Nanobody variants against the naphthalene 1,2-dioxygenase system ferredoxin subunit

Target, the ferredoxin subunit from Burkholderiales: MNWIKVASAQELSNDEAKTVNVAGHGVALFRIDDEFFATDSMCTHATALLSEGYIEDGCVECPLHQGRFDVRTGRAMCAPVTVDLRTHTVKREGDDIYVLSPASP

Starting nanobody and first template, numbered sequentially: QLQLVESGGGLVQPGGSLRLSCEASGSLSSLFLVAWYRQAPGKQRELVAWILSDGMTNYADSVKGRFTISRDNAKNTVYLQMNSLRPEDTAIYYCAAQERRRNRYSEHWGKGTPVTVSS

In silico complex, binder last:
């Protein structure tokens, strides 16, 4: 497992997200109350990136069909979404934001 | 309207390869996000892989190392190269894309191309 630097903290304000590259894979990085969280970027219900969704109260809303997910846990909160997002481990060292990527076998 | 046409499916032996194509046609706009999904009979549709216009990709764990998604911007086509095929890859494969026009999102689906992996 490898830590991959994906962003500087100043690239995101609270309630913002972006899709970042984690070893060649697209992951959504969120900033919520000065903490960083990461999930798979693709909505589990529709062909849309969650990094472009509306963020409020620690949840992100898919831009196509307004399903909501808890950003911290990936939990699907309401219809139409029923499948949780996979989350990814994040750490912050100073201004540097890292996501943990599993090592290739 | 953006229309998606899949092709390249068929019958193949285990361990074989197929290359699926998803060609956009009609009133075209840039393909921002294109994804391949698959659905086997009696199962839920699952995400297989996706690619952004900048080339960033993602793969389901079940296909990593065997499948490669790519795009040819000149042909407005996205490919799914499927190697080392297994019977559990048998499904109808669907191409879907997100189109953006003037701050509007829309999702478009192809009709699907069947893939059967059987001895």
């Amino acid at each position: 497992m490898n830590w991959i630097k994906v962003a500087s903290a100043q690239e995101l304000s609270n309630d913002e997200a972006k899709t970042v590259n984690v070893a060649g894979h697209g992951v959504a990085l969120f900033r919520i109350d000065d903490e960083f969280f990461a999930t798979d970027s693709m909505c589990t219900h529709a062909t849309a990136l969650l990094s472009e969704g509306y963020i409020e109260d620690g949840c992100v809303e898919c831009p196509l069909h307004q399903g909501r997910f808890d950003v911290r846990t990936g939990r699907a909160m309401c219809a139409p979404v029923t499948v949780d997002l996979r989350t990814h481990t994040v750490k912050r060292e100073g201004d540097d934001i890292y996501v943990l990527s599993p090592a290739s076998p | 309207q953006l229309q998606l046409v899949e092709s390249g499916g068929g019958l193949v032996q285990p361990g074989g390869s197929l290359r699926l194509s998803c060609e956009a046609s009609g009133s075209l706009s840039s393909l921002f996000l294109v994804a391949w999904y698959r659905q086997a009979p009696g199962k839920q549709r699952e995400l297989v892989a996706w690619i952004l216009s900048d080339g960033m990709t993602n793969y389901a764990d079940s296909v990593k190392g065997r499948f490669t998604i790519s795009r040819d911007n000149a042909k407005n086509t996205v490919y799914l190269q499927m190697n080392s095929l297994r019977p559990e890859d048998t499904a109808i494969y669907y191409c879907a894309a997100q189109e953006r026009r003037r701050n509007r999102y829309s999702e478009h689906w192809g009709k699907g191309t069947p893939v059967t992996v059987s001895s």

All structures and binding effects described here come from prediction, not measurement.

1. Q: What is your verdict on Ala97Thr/Glu107Leu: a help, a hindrance, or neither for binding? A: A large predicted hindrance. In the template's CDR3, Ala97 grazes target Thr47, while Glu107 hydrogen-bonds to that threonine's side chain and backbone. Leucine's side chain cannot make those bonds, which may explain why no reliable binding position emerges.

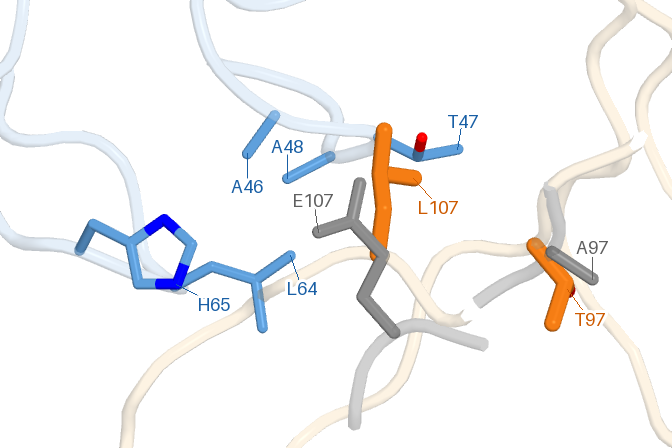
Ala97Thr/Glu107Leu overlaid on the template's pose near target Thr47 and Leu64, with old side chains gray, new ones orange and target residues blue. Each close-up shows one of several predicted models, with close polar atoms joined by dashes; the text counts only contacts that most of the models share.

2. Q: Is Leu33Gly/Leu52Asp an improvement or a regression over the template? A: A severe predicted regression, with no dependable model of the complex. Leu33 in CDR1 lies against target Met42, Thr47, Ala48 and Leu49, and Leu52 in CDR2 also meets Leu49. Glycine and charged aspartate probably leave this largely nonpolar patch poorly covered.

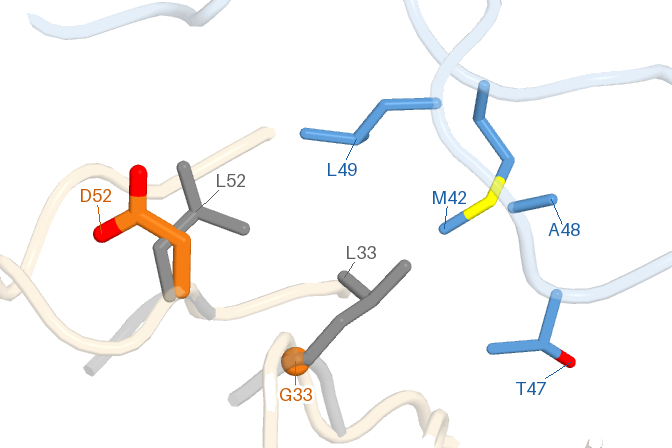
Leu33Gly/Leu52Asp overlaid on the template's pose near target Met42 and Leu49.

3. Q: How would you describe the impact of Gln98Ser/Tyr105Trp on binding? A: Positive, by prediction, and this mutant becomes the template. In CDR3, Ser98 replaces glutamine's glancing contacts with a hydrogen bond to the target's Thr47 backbone. Trp105 loses tyrosine's hydrogen bond to target Glu52 but rests against it, still covering target Pro63 and Leu64. The new bond, the broader ring or both could be responsible.

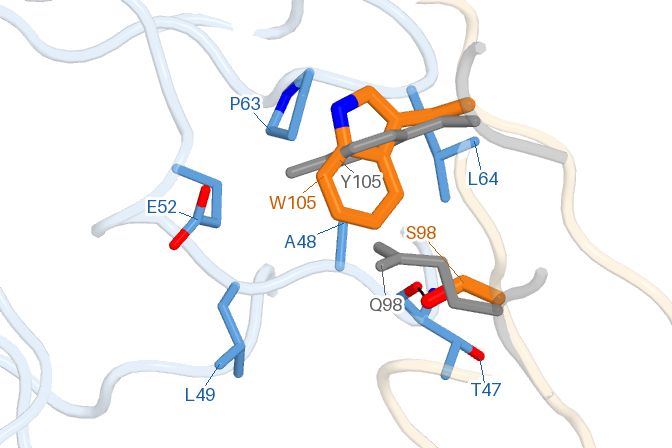
Gln98Ser/Tyr105Trp with target Thr47, Glu52, Pro63 and Leu64.

4. Q: Does Leu33Gln/Glu107Tyr help, hinder, or neither? A: It is predicted to hinder greatly, and the mutant cannot be placed reliably. Polar glutamine replaces the leucine beside target Met42 and Leu49, while bulky tyrosine replaces the glutamate bonded to target Thr47. Either could spoil the fit.

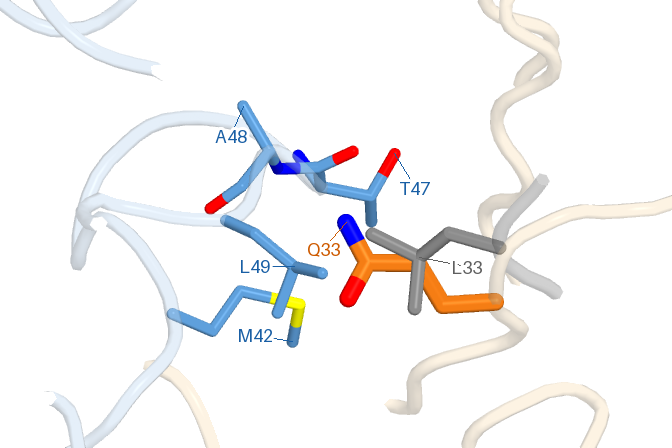
Leu33Gln with target Met42, Thr47, Ala48 and Leu49.

5. Q: In terms of binding, is Asn58Val/Tyr59Phe an improvement or a regression? A: A predicted improvement, and the new template. In CDR2, Val58 gives up asparagine's hydrogen bond to the target's Gly26 backbone and nestles against His25 and Gly26. Where Tyr59 touched target His25, Phe59 bonds backbone to backbone with target Gly24. Binder Thr57, Asp61 and Lys64 gain hydrogen bonds to target Asn21, His25 and Ala23 respectively, while some other contacts disappear, suggesting that the segment resettles.

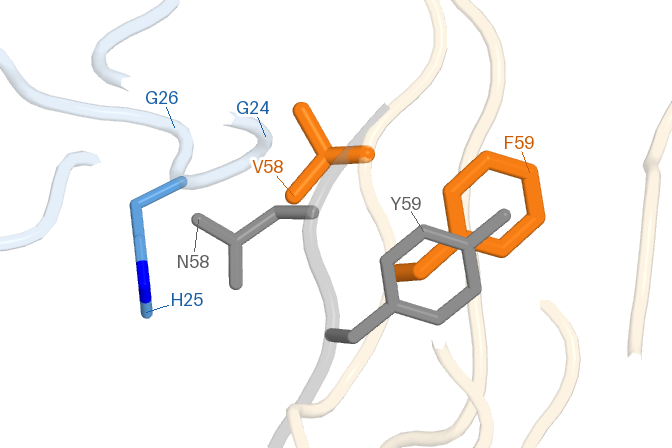
Asn58Val/Tyr59Phe with target Gly24, His25 and Gly26.

6. Q: What impact does Met56Leu/Ser106Arg have? A: Negative, the prediction suggests. Met56 in CDR2 spans target Thr19, Val20 and Asn21, whereas the shorter, branched leucine reaches only Asn21, and binder Thr57 loses its bond there. Binder position 106 only skims target Leu64 either way, so the CDR2 edit seems the likelier cause.

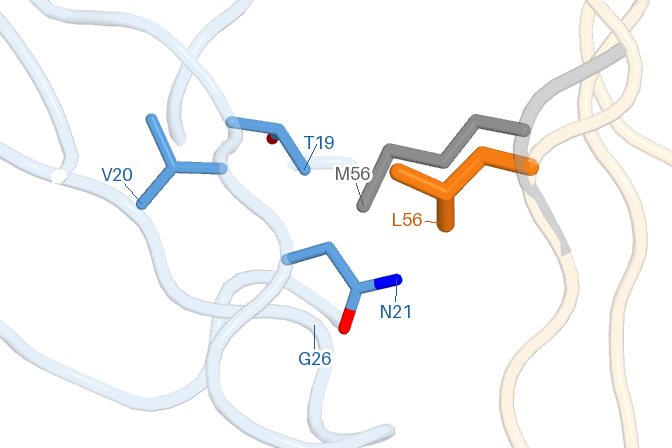
Met56Leu with target Thr19, Val20 and Asn21.

7. Q: Your verdict on Phe32Leu/Val58Tyr: help, hindrance, or neither? A: A major hindrance, as modelled. Leu32 in CDR1 keeps contact with target Leu49 but loses Glu52. Tyr58 leaves target His25 and Gly26 to hydrogen-bond with Arg86, and binder Trp50 parts from target Leu49. New polar contacts, including binder Asp61's salt bridge to Arg86, apparently cannot offset the losses.

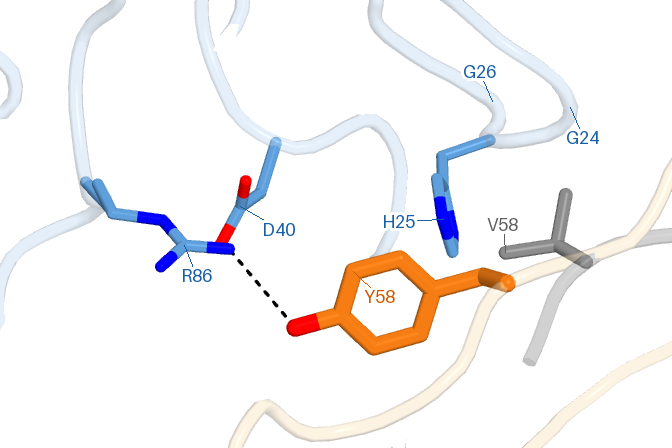
Val58Tyr with target His25, Gly26 and Arg86.

8. Q: Is Met56Asn/Glu107Trp an advance on the template or a step back? A: A long step back in predicted binding, leaving the complex uncertain. Asparagine lacks methionine's nonpolar reach along target Thr19 to Asn21, and tryptophan probably cannot replace glutamate as a hydrogen-bond acceptor for target Thr47.

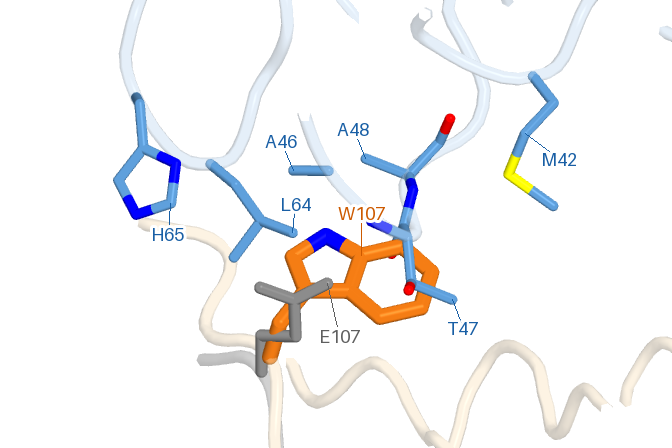
Glu107Trp overlaid on the template's pose near target Ala46, Thr47 and Leu64.

9. Q: How would you describe the effect of Leu52Ser/Glu107Met? A: Strongly negative, by prediction. Small, polar Ser52 loses leucine's hold on target Leu49, and binder Phe32 loses that contact too. Met107 still lies against target Ala46, Thr47 and Leu64, but without hydrogen bonds. Filling this space seems insufficient, although either edit could carry the cost.

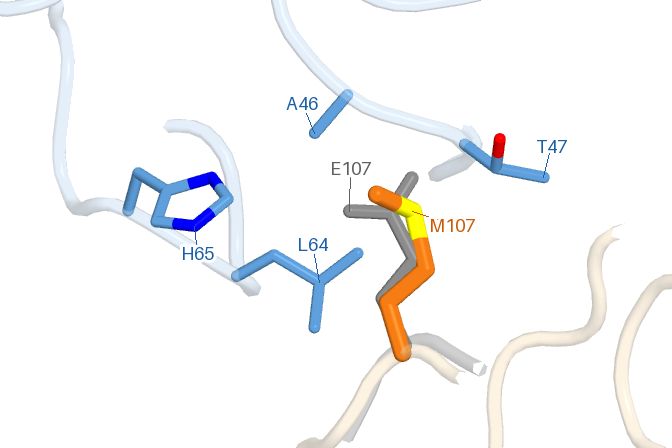
Glu107Met with target Ala46, Thr47 and Leu64.

10. Q: Is Trp50Val/Val58Ser a help, a hindrance, or neither? A: A large computed hindrance. Trp50 in CDR2 stretches across target Gly26, Met42 and Leu49, but valine reaches only Met42. Ser58 keeps target His25 and loses Gly26. Removing the broad ring plausibly costs more than binder Asp61's regained salt bridge to target Arg86 repays.

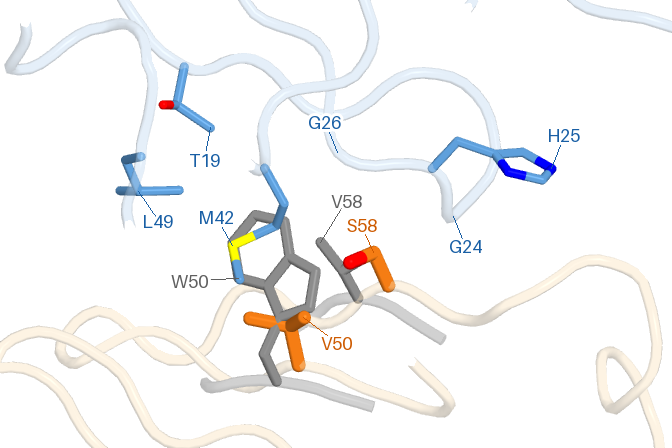
Trp50Val/Val58Ser with target His25, Gly26, Met42 and Leu49.

11. Q: Is Phe59Ser/Trp105Met an improvement or a regression? A: Neither; its predicted binding is about on par, and the template stays. Ser59 loses the backbone bond to target Gly24, and Met105 keeps target Pro63 and Leu64 but not Glu52. Binder Arg100 forms a salt bridge with that glutamate, which may compensate.

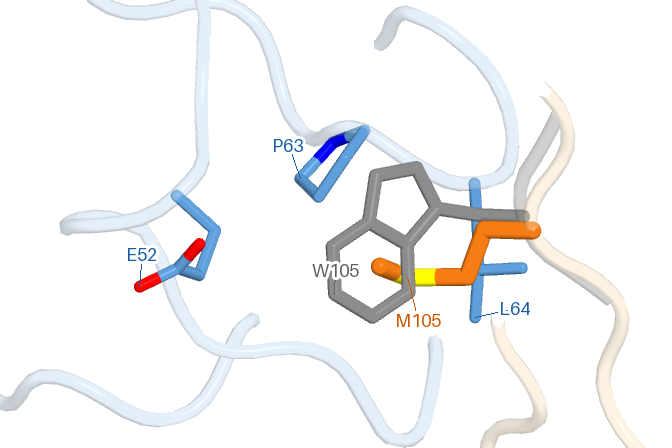
Trp105Met with target Glu52, Pro63 and Leu64.

12. Q: What is the impact of Phe32Leu/Ser106Met? A: Negative, as computed. Leu32 retains phenylalanine's partners, target Leu49 and Glu52, and Met106, like serine, only brushes target Leu64. Binder Asp61 loses its hydrogen bond to target His25, but contacts at the edited positions do not explain the decline.

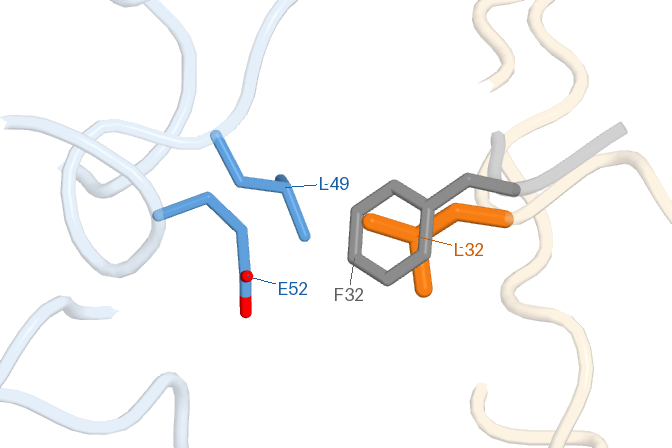
Phe32Leu with target Leu49 and Glu52.

13. Q: Would you call Ser98Arg/Glu107Ile a help, a hindrance, or neither? A: A severe predicted hindrance, with no trustworthy bound arrangement. Both edits replace residues that hydrogen-bond to target Thr47. Isoleucine has no polar side-chain group to offer, and arginine may be too long for serine's place.

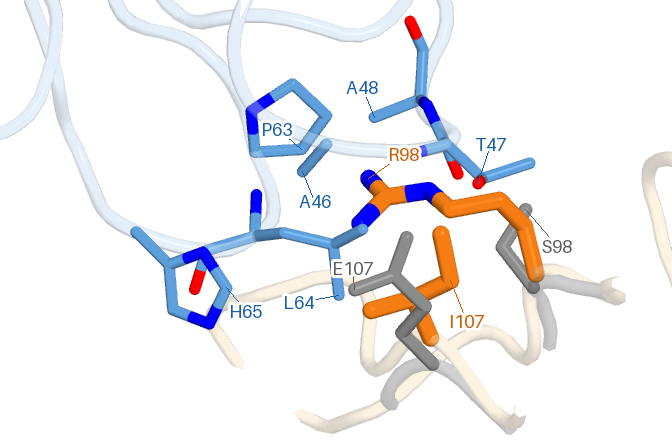
Ser98Arg/Glu107Ile overlaid on the template's pose near target Thr47 and Leu64.

14. Q: Does Ala35Arg/Ser106Ile improve on the template or fall behind? A: It falls far behind in predicted binding and finds no convincing placement. Ala35 in CDR1 sits just within reach of target Met42 and Thr47, and binder Ser106 hardly meets target Leu64. With so little contact to lose, crowding or burial of arginine's charge is a plausible cause.

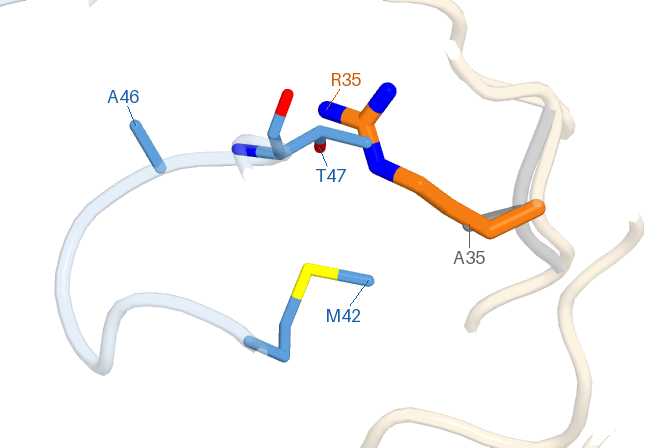
Ala35Arg overlaid on the template's pose near target Met42, Ala46 and Thr47.

15. Q: How would you describe the impact of Ala35Leu/Trp105Ile? A: Strongly negative, as modelled. Leu35 makes fuller contact with target Met42 and Thr47, but binder Ala96 and Glu107 lose touch with target Thr47 and Ala46 respectively. Ile105 keeps only target Pro63 and Leu64, as methionine does in mutant 11, so suspicion falls on the added bulk at 35.

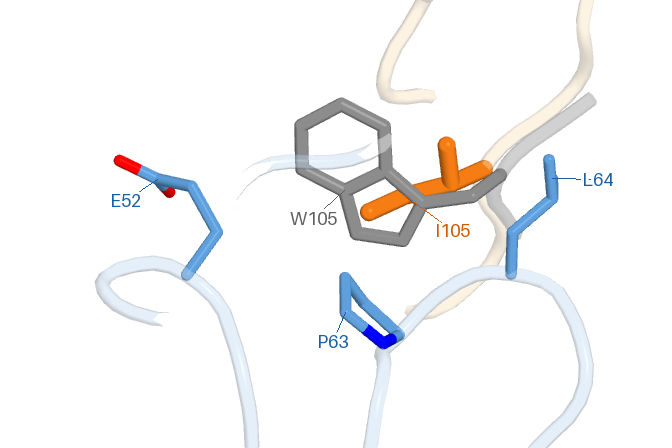
Trp105Ile with target Glu52, Pro63 and Leu64.

16. Q: What is your verdict on Val58Ser/Phe59Leu: help, hindrance, or neither? A: A predicted help, and it becomes the template. Ser58 stays against target His25 and hydrogen-bonds to the Gly26 backbone. Leu59's backbone keeps the bond to target Gly24 and adds one to His25. Binder Asp61 trades His25 for a salt bridge with target Arg86. These gains appear to outweigh binder Met56's lost contacts. Since mutant 10 also carries Ser58, its decline probably stems from Trp50Val.

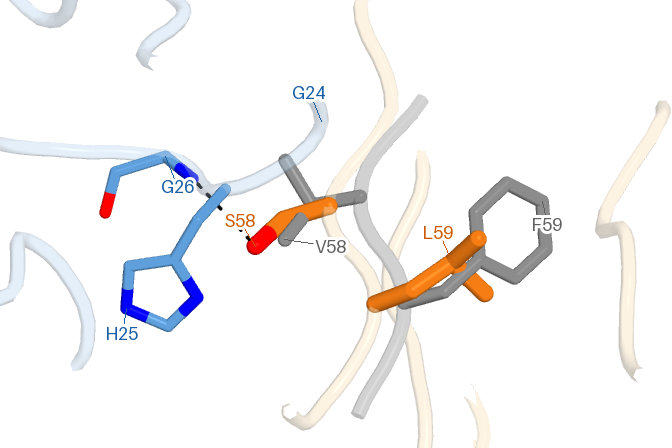
Val58Ser/Phe59Leu with target Gly24, His25 and Gly26.

17. Q: Is Ser58His/Trp105Tyr an improvement or a regression? A: A predicted regression. His58 preserves serine's contacts with target His25 and Gly26. Tyr105 keeps target Pro63 and Leu64 and hydrogen-bonds to Glu52 instead of lying against it. Together with mutant 3, this hints that the larger ring fits better, though neither mutant isolates it.

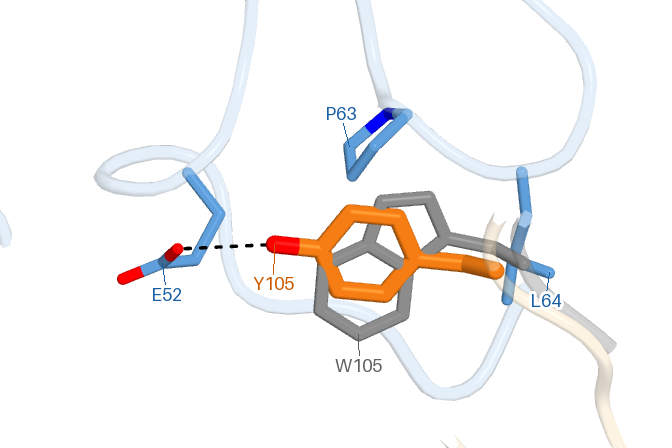
Trp105Tyr with target Glu52, Pro63 and Leu64.

The best design is mutant 16, which carries Asn58Ser/Tyr59Leu/Gln98Ser/Tyr105Trp relative to the start. Its interface is modelled with confidence, and its predicted binding is far better than the starting nanobody's.

Final sequence: QLQLVESGGGLVQPGGSLRLSCEASGSLSSLFLVAWYRQAPGKQRELVAWILSDGMTSLADSVKGRFTISRDNAKNTVYLQMNSLRPEDTAIYYCAASERRRNRWSEHWGKGTPVTVSS

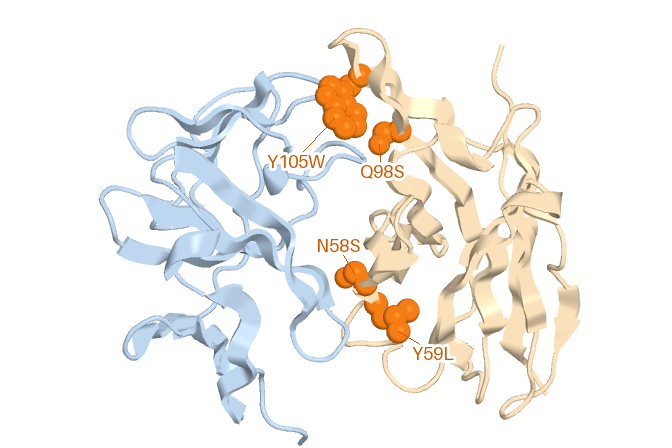
The final complex, target pale blue and binder pale orange, with side chains that differ from the start as orange spheres.

The predictions favor a binder that offers target Thr47 hydrogen-bond partners, namely Glu107, Ser98 and framework Tyr37. They also favor nonpolar cover for target Met42 and Leu49, supplied by binder Phe32, Leu33, Leu47, Trp50 and Leu52. Along target Gly24 to Gly26, the preferred binder pairing is small, polar Ser58 with Leu59, which bonds through its backbone, while nearby Asp61 meets target Arg86. Binder Trp105 suits target Glu52, Pro63 and Leu64, though methionine appears tolerable there.

Because the edits come in pairs, blame for any one remains an inference. Still, every mutant lacking Glu107 is predicted to bind far worse. The predictions also argue against enlarging binder Ala35, shrinking Trp50 or Phe32, replacing Met56 with leucine or asparagine, placing a ring at 58, and putting tiny or polar residues at 33 and 52.